Binder design review: a GatB/YqeY domain-containing protein

The site on this GatB/YqeY domain-containing protein from the FCB group posed a problem of mixed chemistry. Its largely helical surface set arginines and lysines beside glutamates, with nonpolar patches among them, so a binder had to accommodate both charges while finding surface to bury. All structures and binding effects here were computed, and none was measured.

Target sequence: MSYLSKLQDDLKLAMKSREALRIRTIRSLISKLKEKRIELIHDLEEAEELQVLRKAAKEREESAATYHNAGRDDLAVNENAELEVIKSYLPAEMDDEQISDILKTVIAEIGASSIKDMGKVMGIAMKKLSGQADGKKVQSLVKSMLGA

Starting 94-residue minibinder: LIKLLAKYGDNSDILRKVAPYLAVLAEKRGDNKLLDHFVDYVEHYNLFYHGGDFSKKAAKKLLKAKKKLEKVAKKLSKEDKKEVEKIFKKAAKE

The two are predicted to dock like this:
Amino acid sequence: MSYLSKLQDDLKLAMKSREALRIRTIRSLISKLKEKRIELIHDLEEAEELQVLRKAAKEREESAATYHNAGRDDLAVNENAELEVIKSYLPAEMDDEQISDILKTVIAEIGASSIKDMGKVMGIAMKKLSGQADGKKVQSLVKSMLGA
Amino acid sequence: LIKLLAKYGDNSDILRKVAPYLAVLAEKRGDNKLLDHFVDYVEHYNLFYHGGDFSKKAAKKLLKAKKKLEKVAKKLSKEDKKEVEKIFKKAAKE
Repeated sequence: MSYLSKLQDDLKLAMKSREALRIRTIRSLISKLKEKRIELIHDLEEAEELQVLRKAAKEREESAATYHNAGRDDLAVNENAELEVIKSYLPAEMDDEQISDILKTVIAEIGASSIKDMGKVMGIAMKKLSGQADGKKVQSLVKSMLGA
Repeated sequence: LIKLLAKYGDNSDILRKVAPYLAVLAEKRGDNKLLDHFVDYVEHYNLFYHGGDFSKKAAKKLLKAKKKLEKVAKKLSKEDKKEVEKIFKKAAKE
């Protein structure tokens, strides 16, 4: 089931329970997915859908930070609540074992053997992890594997 | 603002993106009136168009919030009106 289909189903449920913040958030995501489909002139692949959802989440993070810095945490709360709704649709973060398995593959593929290879490993690894892992955690694991 | 609401006002995504920038402006000016009335308008907009309540009462509240926002917007300096216009244009490009 695509993310668009799931969001459309969840919108129906949110409307029945009259969850205004959830309705607003889901409608925003559906709108952005439909806009992207029109822009690309094809149905979205899962990776394209995830990119749209991750951008929407980042926008809420940035808005919340802007409100906080302007002394308006009362408004930041709403952005953070929407952020949590969006995060519920994103894949769970990988655990250390899953990340390590992918890193082992990347290190083997490029023949990395020392900390001097860190940048090359990180570039390839972050693409393969597709934002499912914290970059700082990935860097720490790579450093450990290359014999810091 | 009235012209900007007519142009962008039925796009809840743009309205959501505008408000954080108005908060920056409000902090700089030490005046939250524009921001607070804008947020109030957007809340009533969302309830009416996205919350499923198309009653006369909900429409009346939305119109009242819009008029209050327009009144505050008319009192803005030329400099602040230009800054608000830039904020809307920036939000529309995103």

Residues are numbered along each chain, and every substitution was in the binder. The starting design, which faced the target with helices 2 and 3, served as the first lead.

1. R16->K/E94->L. Binder R16, in helix 2, paired with target E79 and lay against target R60; loop residue E94 only grazed target K55. In silico, the substitutions left affinity about the same, and the lead stood. K16 formed salt bridges with target E79 and E82, while L94 made no lasting contact. Keeping the positive charge probably sufficed.

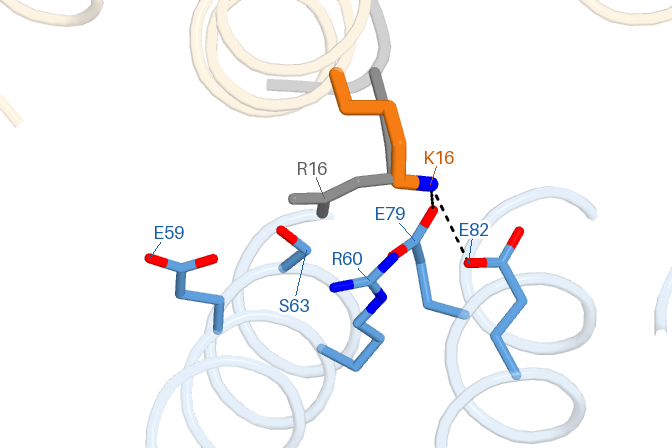
R16->K beside target E59, R60, E79 and E82, with the old side chain gray, the new one orange and target residues blue. Throughout, dashed lines are the polar contacts of just the one model drawn; some don't hold up in repeat predictions, and the text doesn't count them.

2. R16->F/D36->A/Y49->I. Binder R16 and D36 formed salt bridges with target E79 and R72, respectively, and Y49 brushed target R27. The variant was predicted to lose much affinity and was dropped. It could not be placed reliably on the target, plausibly because two charge pairs vanished together.

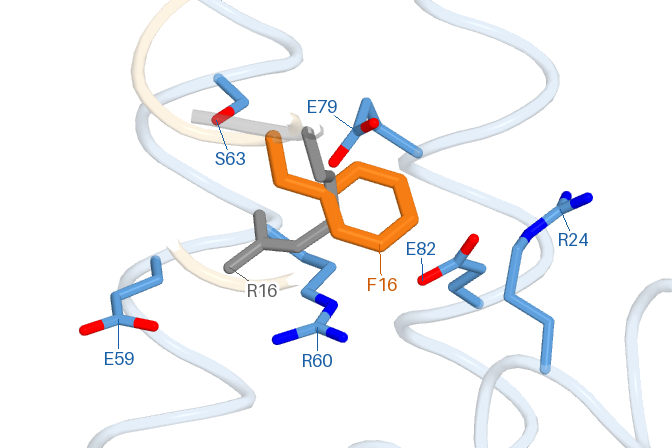
R16->F, laid onto the earlier design's pose, near target R60, E79 and E82.

3. R16->E/K17->W. Binder R16 paired with target E79, while K17 sat near the like-charged target K32. Within the binder, these changes sharply decreased predicted affinity and were discarded. No dependable binding position emerged. Glutamate facing the target's acidic residues was a likely cause, though the tryptophan may have contributed.

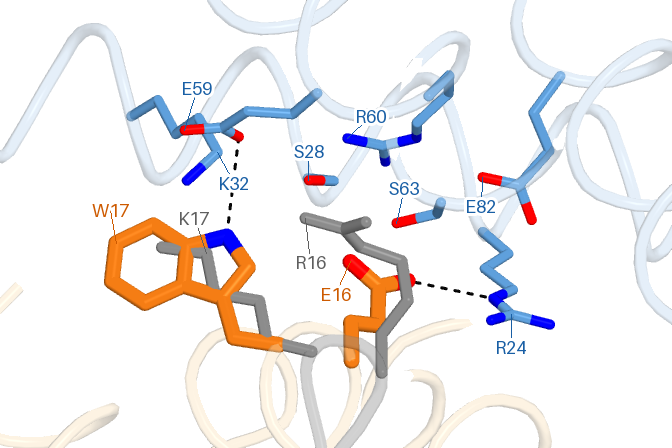
R16->E/K17->W near target K32, E59, R60 and E82.

4. D13->P/N32->A/N46->S. Binder D13 paired with target K32, N32 hydrogen-bonded to target R72, and N46 rested against target R24. The variant's modelled affinity was lower than the current lead's, so it was set aside. All three replacements scarcely reached those partners. Lost polar contacts probably mattered, and proline may have strained helix 2.

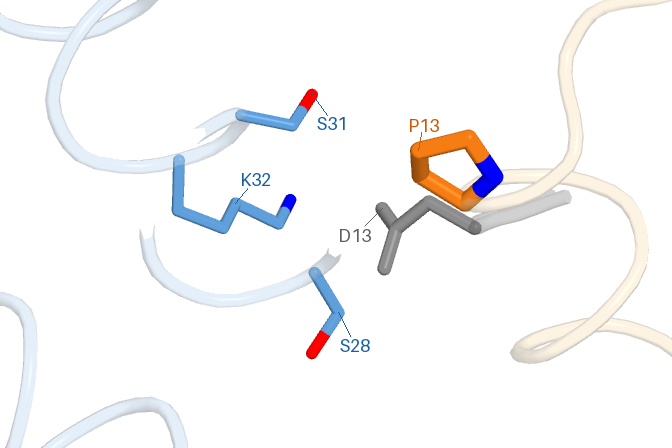
D13->P near target S28, S31 and K32.

5. P20->V/E27->H. In binder helix 2, P20 sat against target S63, T66 and Y67, and E27 against target A70. Modeling suggested that the binder gained affinity, and this variant became the current lead. Both positions kept their partners, and the V20 backbone added a hydrogen bond to target Y67. A compact side chain without proline's backbone restrictions may have suited this patch, although H27 could share the credit.

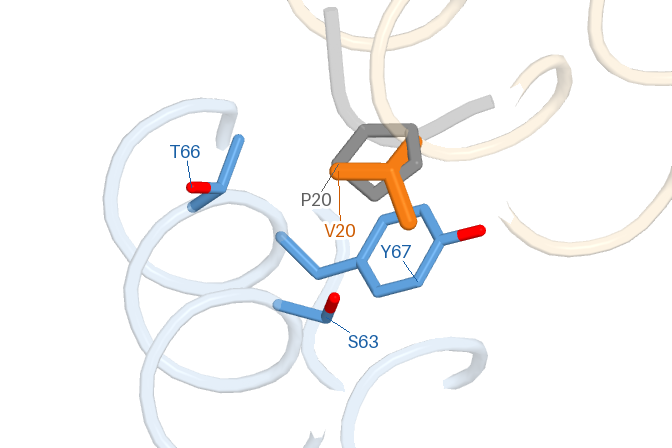
P20->V against target S63, T66 and Y67.

6. D13->M/A19->S/D36->F. Binder D13 now bonded to target S28 and R60, A19 grazed target Y67, and D36 paired with target R72. In silico, affinity fell steeply, and the lead was unchanged. The complex could not be modelled with confidence. Removing two carboxylates that faced target arginines was the likeliest explanation.

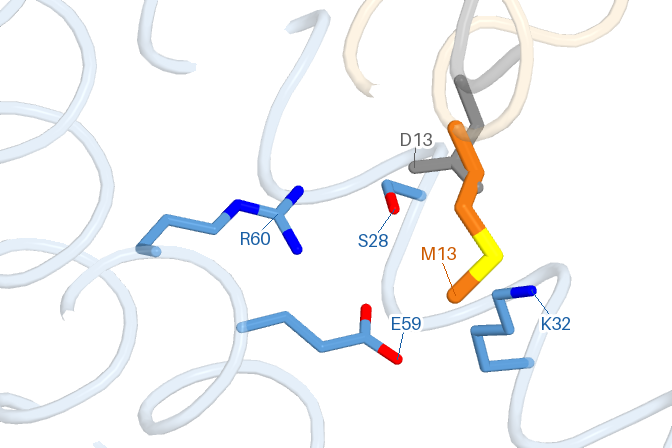
D13->M, laid onto the earlier design's pose, near target S28, K32 and R60.

7. A19->K/N46->H/G51->V. Binder A19, N46 and G51 only lightly touched target Y67, R24 and R18, respectively. The variant was predicted to gain affinity and took over as the current lead. H46 hydrogen-bonded to the backbone of target A20 and nestled against target A20, I23 and R24, while V51 covered target R18, A20 and I23. Filling this patch from helix 3 probably outweighed placing K19 near the positive target R24.

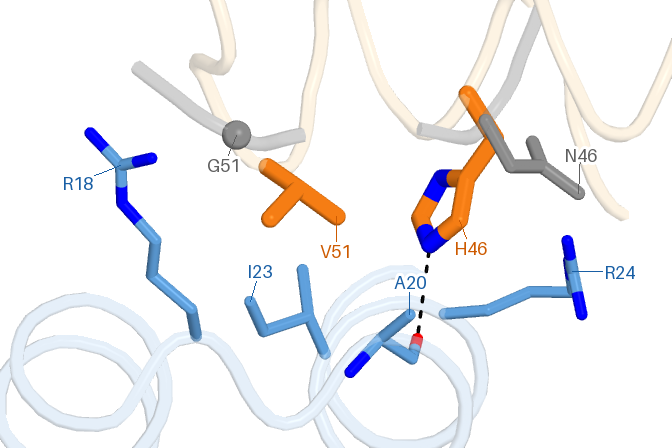
N46->H/G51->V against target R18, A20, I23 and R24.

8. S12->I/K17->R/K33->T. Binder S12 skimmed target R27, K17 lay near target K32, and K33 had no consistent partner. These changes hardly altered predicted affinity and were not kept. I12 leaned on target R24 and R27, R17 remained near a like charge, and T33 stayed unengaged. Losing the bonds from binder D13 to target K32 and binder H50 to target R27 may have offset the new packing.

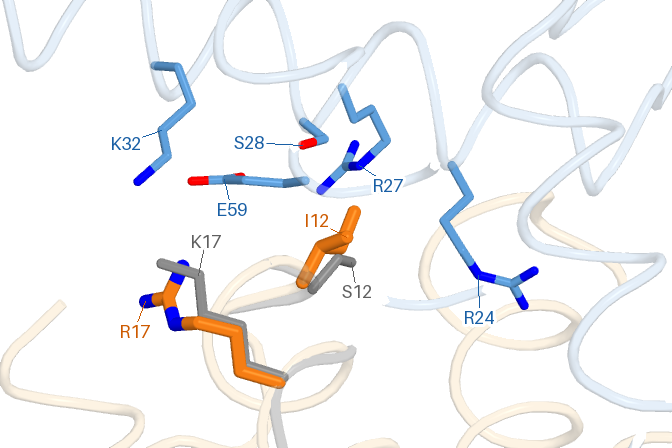
S12->I/K17->R near target R24, R27 and K32.

9. S12->I/L47->R/L63->A. Binder S12 and L47 had marginal contact with target R27 and A20, respectively, and L63 in helix 4 had no regular partner. Computed affinity seemed about the same as that of the current lead, which stayed. I12 again met target R24 and R27, but the same two bonds were lost, and R47 approached the like-charged target R18. Gains and losses perhaps cancelled.

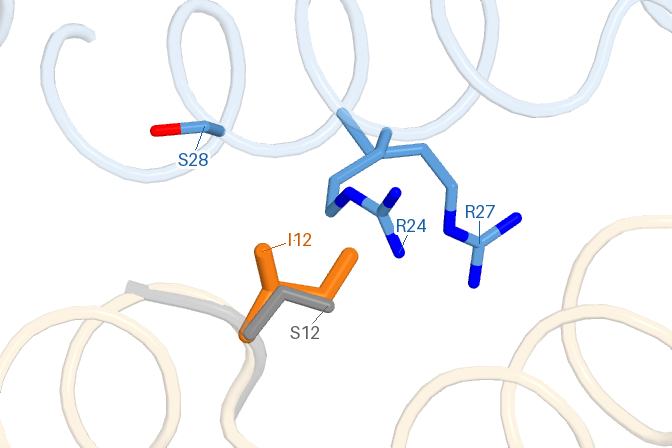
S12->I beside target R24, R27 and S28.

10. H46->N/E94->D. Binder H46 bonded to the target A20 backbone and contacted target I23 and R24; E94 brushed target K32. Modeling suggested that the binder lost affinity, and the variant was rejected. N46 kept only faint contact with target A20 and R24, and D94 had no stable partner. With position 94 so peripheral, losing the histidine's packing and hydrogen bond was the probable cause.

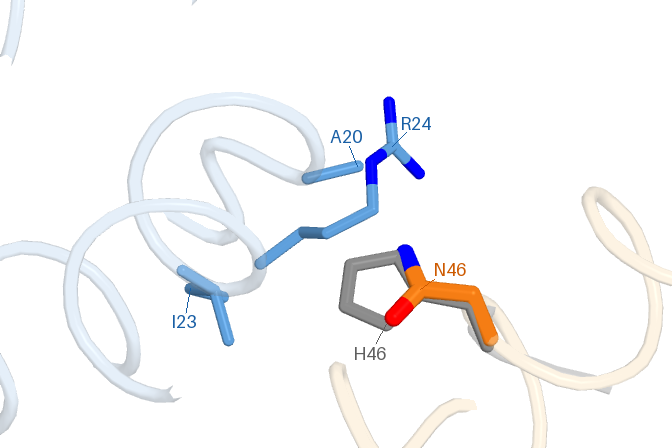
H46->N near target A20, I23 and R24.

11. S12->I/L15->M/H27->K. Binder S12 grazed target R27, L15 had no persistent contact, and H27 touched target A70 and bonded to its backbone. In silico, affinity rose, making this the current lead. I12 lay along target R24 and R27, and K27 bonded to the target N69 backbone while still touching target A70. Binder M15 stayed unengaged, and the H50 backbone bonded to target R27. Since I12 had brought no net gain in two earlier variants, K27 or the combination probably made the difference.

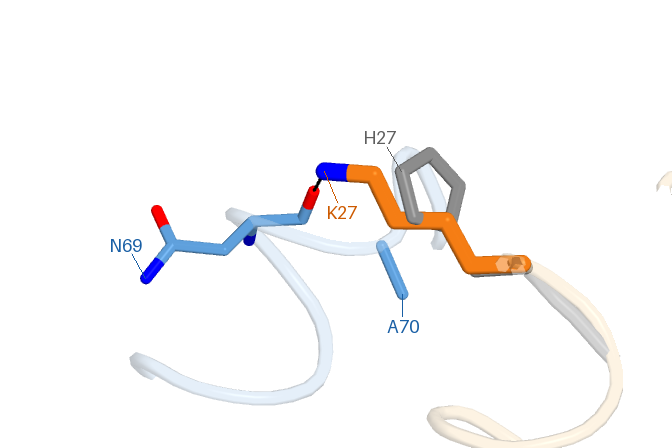
H27->K beside target N69 and A70.

12. R16->E/H50->V. Binder R16 now bridged target E59 and E79 and hydrogen-bonded to target S63; H50 lay against target R27 and bonded to it through the backbone. The variant was predicted to lose a great deal of affinity and went no further. E16 found target R24 but sat near the like-charged target E79, and V50 kept the packing without the hydrogen bond. As in variant 3, charge reversal was the main suspect.

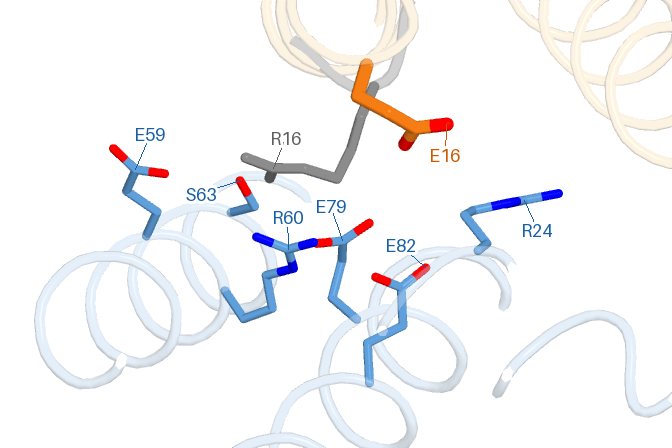
R16->E among target R24, E59, R60 and E79.

13. D36->E/G52->Q. Binder D36 paired with target R72, and loop residue G52 just reached target R18. The changes left predicted affinity essentially intact and were not adopted. E36 preserved the salt bridge, suggesting that charge mattered more than length there. Q52 touched target M15 without evident net benefit.

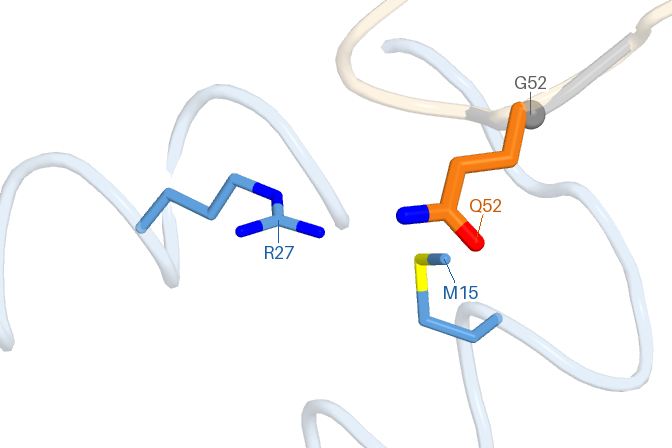
G52->Q near target M15 and R27.

14. E43->S/D53->L/E94->A. Binder E43 paired with target R24, while D53 and E94 skimmed target R18 and K32, respectively. Modelled affinity appeared level with the current lead's, so the lead held. S43 gave up the salt bridge, L53 settled against target R18, and A94 remained marginal. Either the bridge was worth little or the leucine compensated.

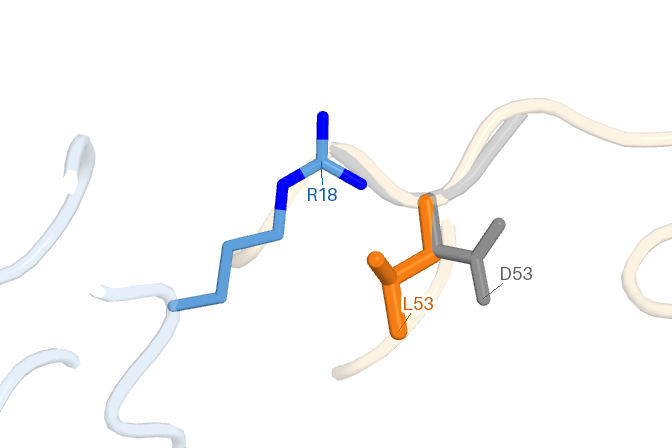
D53->L beside target R18.

15. V20->W/N32->W/L35->E. Binder V20 fitted against target S63, T66 and Y67, N32 bonded to target R72, and L35 contacted target R72 and L75. Modeling suggested a large loss of affinity, and the variant was discarded. W20 added contact with target E62 and a hydrogen bond to target T66 but stopped packing against target Y67. W32 touched target A70 and R72 without a hydrogen bond, and E35 put a charge against target L75. Excess bulk and mismatched polarity could both have hurt.

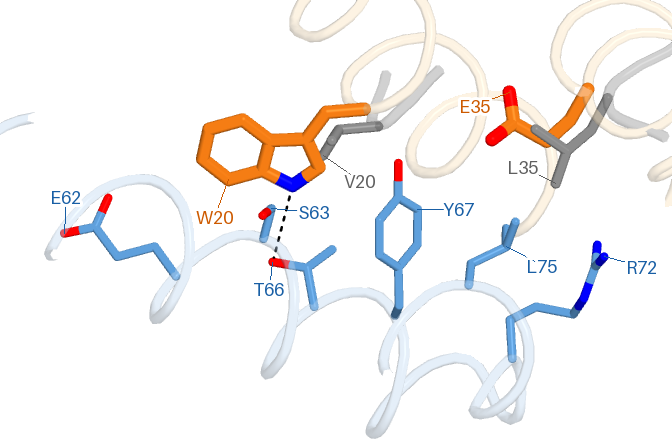
V20->W/L35->E near target S63, T66, Y67, R72 and L75.

16. V20->F/L47->Q/V51->F. Binder V20 met target S63, T66 and Y67, L47 brushed target A20, and V51 covered target R18, A20 and I23. In silico, affinity dropped greatly, leaving the lead in place. F51 kept valine's partners and Q47 had none, while F20 lost the packing against target Y67. As in variant 15, binder R16 also lost its bond to target S63, hinting that a large ring at position 20 disturbed the seating of helix 2.

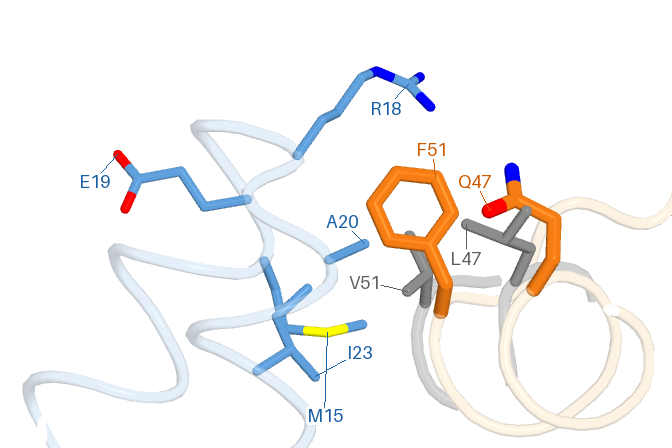
V51->F/L47->Q near target R18, A20 and I23.

17. I12->Q/H46->L/V51->F. Binder I12 lay on target R24 and R27, while H46 and V51 shared the patch around target A20 and I23. The variant was predicted to lose affinity and was not retained. Q12 disengaged, L46 touched only target R24, and F51 lost target R18. Thinner packing and the missing histidine hydrogen bond probably combined.

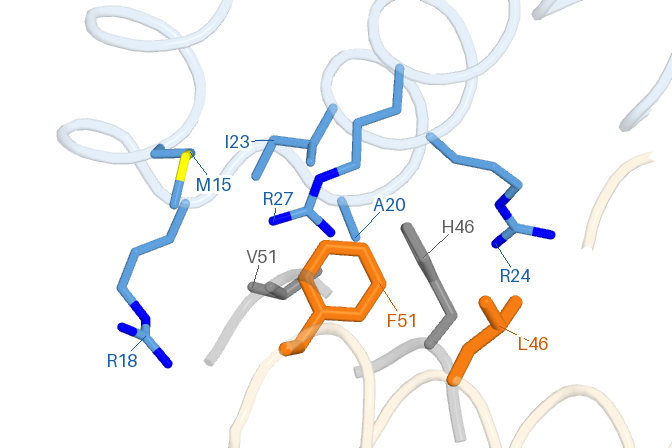
V51->F/H46->L near target R18, A20, I23 and R24.

Variant 11 was the best design overall, carrying S12->I/L15->M/A19->K/P20->V/E27->K/N46->H/G51->V relative to the start. Its predicted binding was far stronger than the starting design's, with a confidently modelled interface.

Final sequence: LIKLLAKYGDNIDIMRKVKVYLAVLAKKRGDNKLLDHFVDYVEHYHLFYHVGDFSKKAAKKLLKAKKKLEKVAKKLSKEDKKEVEKIFKKAAKE

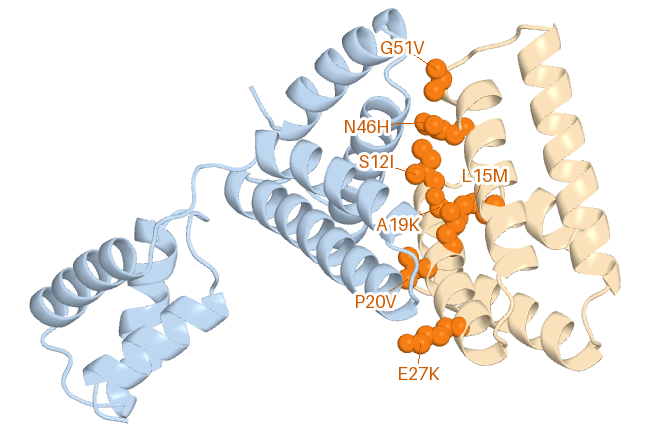
The final complex, with the target pale blue, the binder pale orange and side chains differing from the start as orange spheres.

The predictions favored an interface carried by binder helices 2 and 3, although substitutions always came in groups, so individual roles remained inferences. Helix 2 did best with a positive residue at 16 facing the target's glutamates, aspartate at 13 near target S28, and compact valine at 20 against target S63, T66 and Y67. Isoleucine at 12 and lysine at 27 served well in combination. Helix 3 favored histidine at 46 and valine at 51 around target A20 and I23, with H50 against target R27. It also favored N32 and an acid at 36 for target R72, and nonpolar L35 and V39 over target L75.

The models argued against acidic or aromatic residues at binder position 16, large rings at 20, replacing H46, and removing the carboxylates at 13 and 36. Extra contacts from loop positions 52 and 53 brought no clear predicted gain.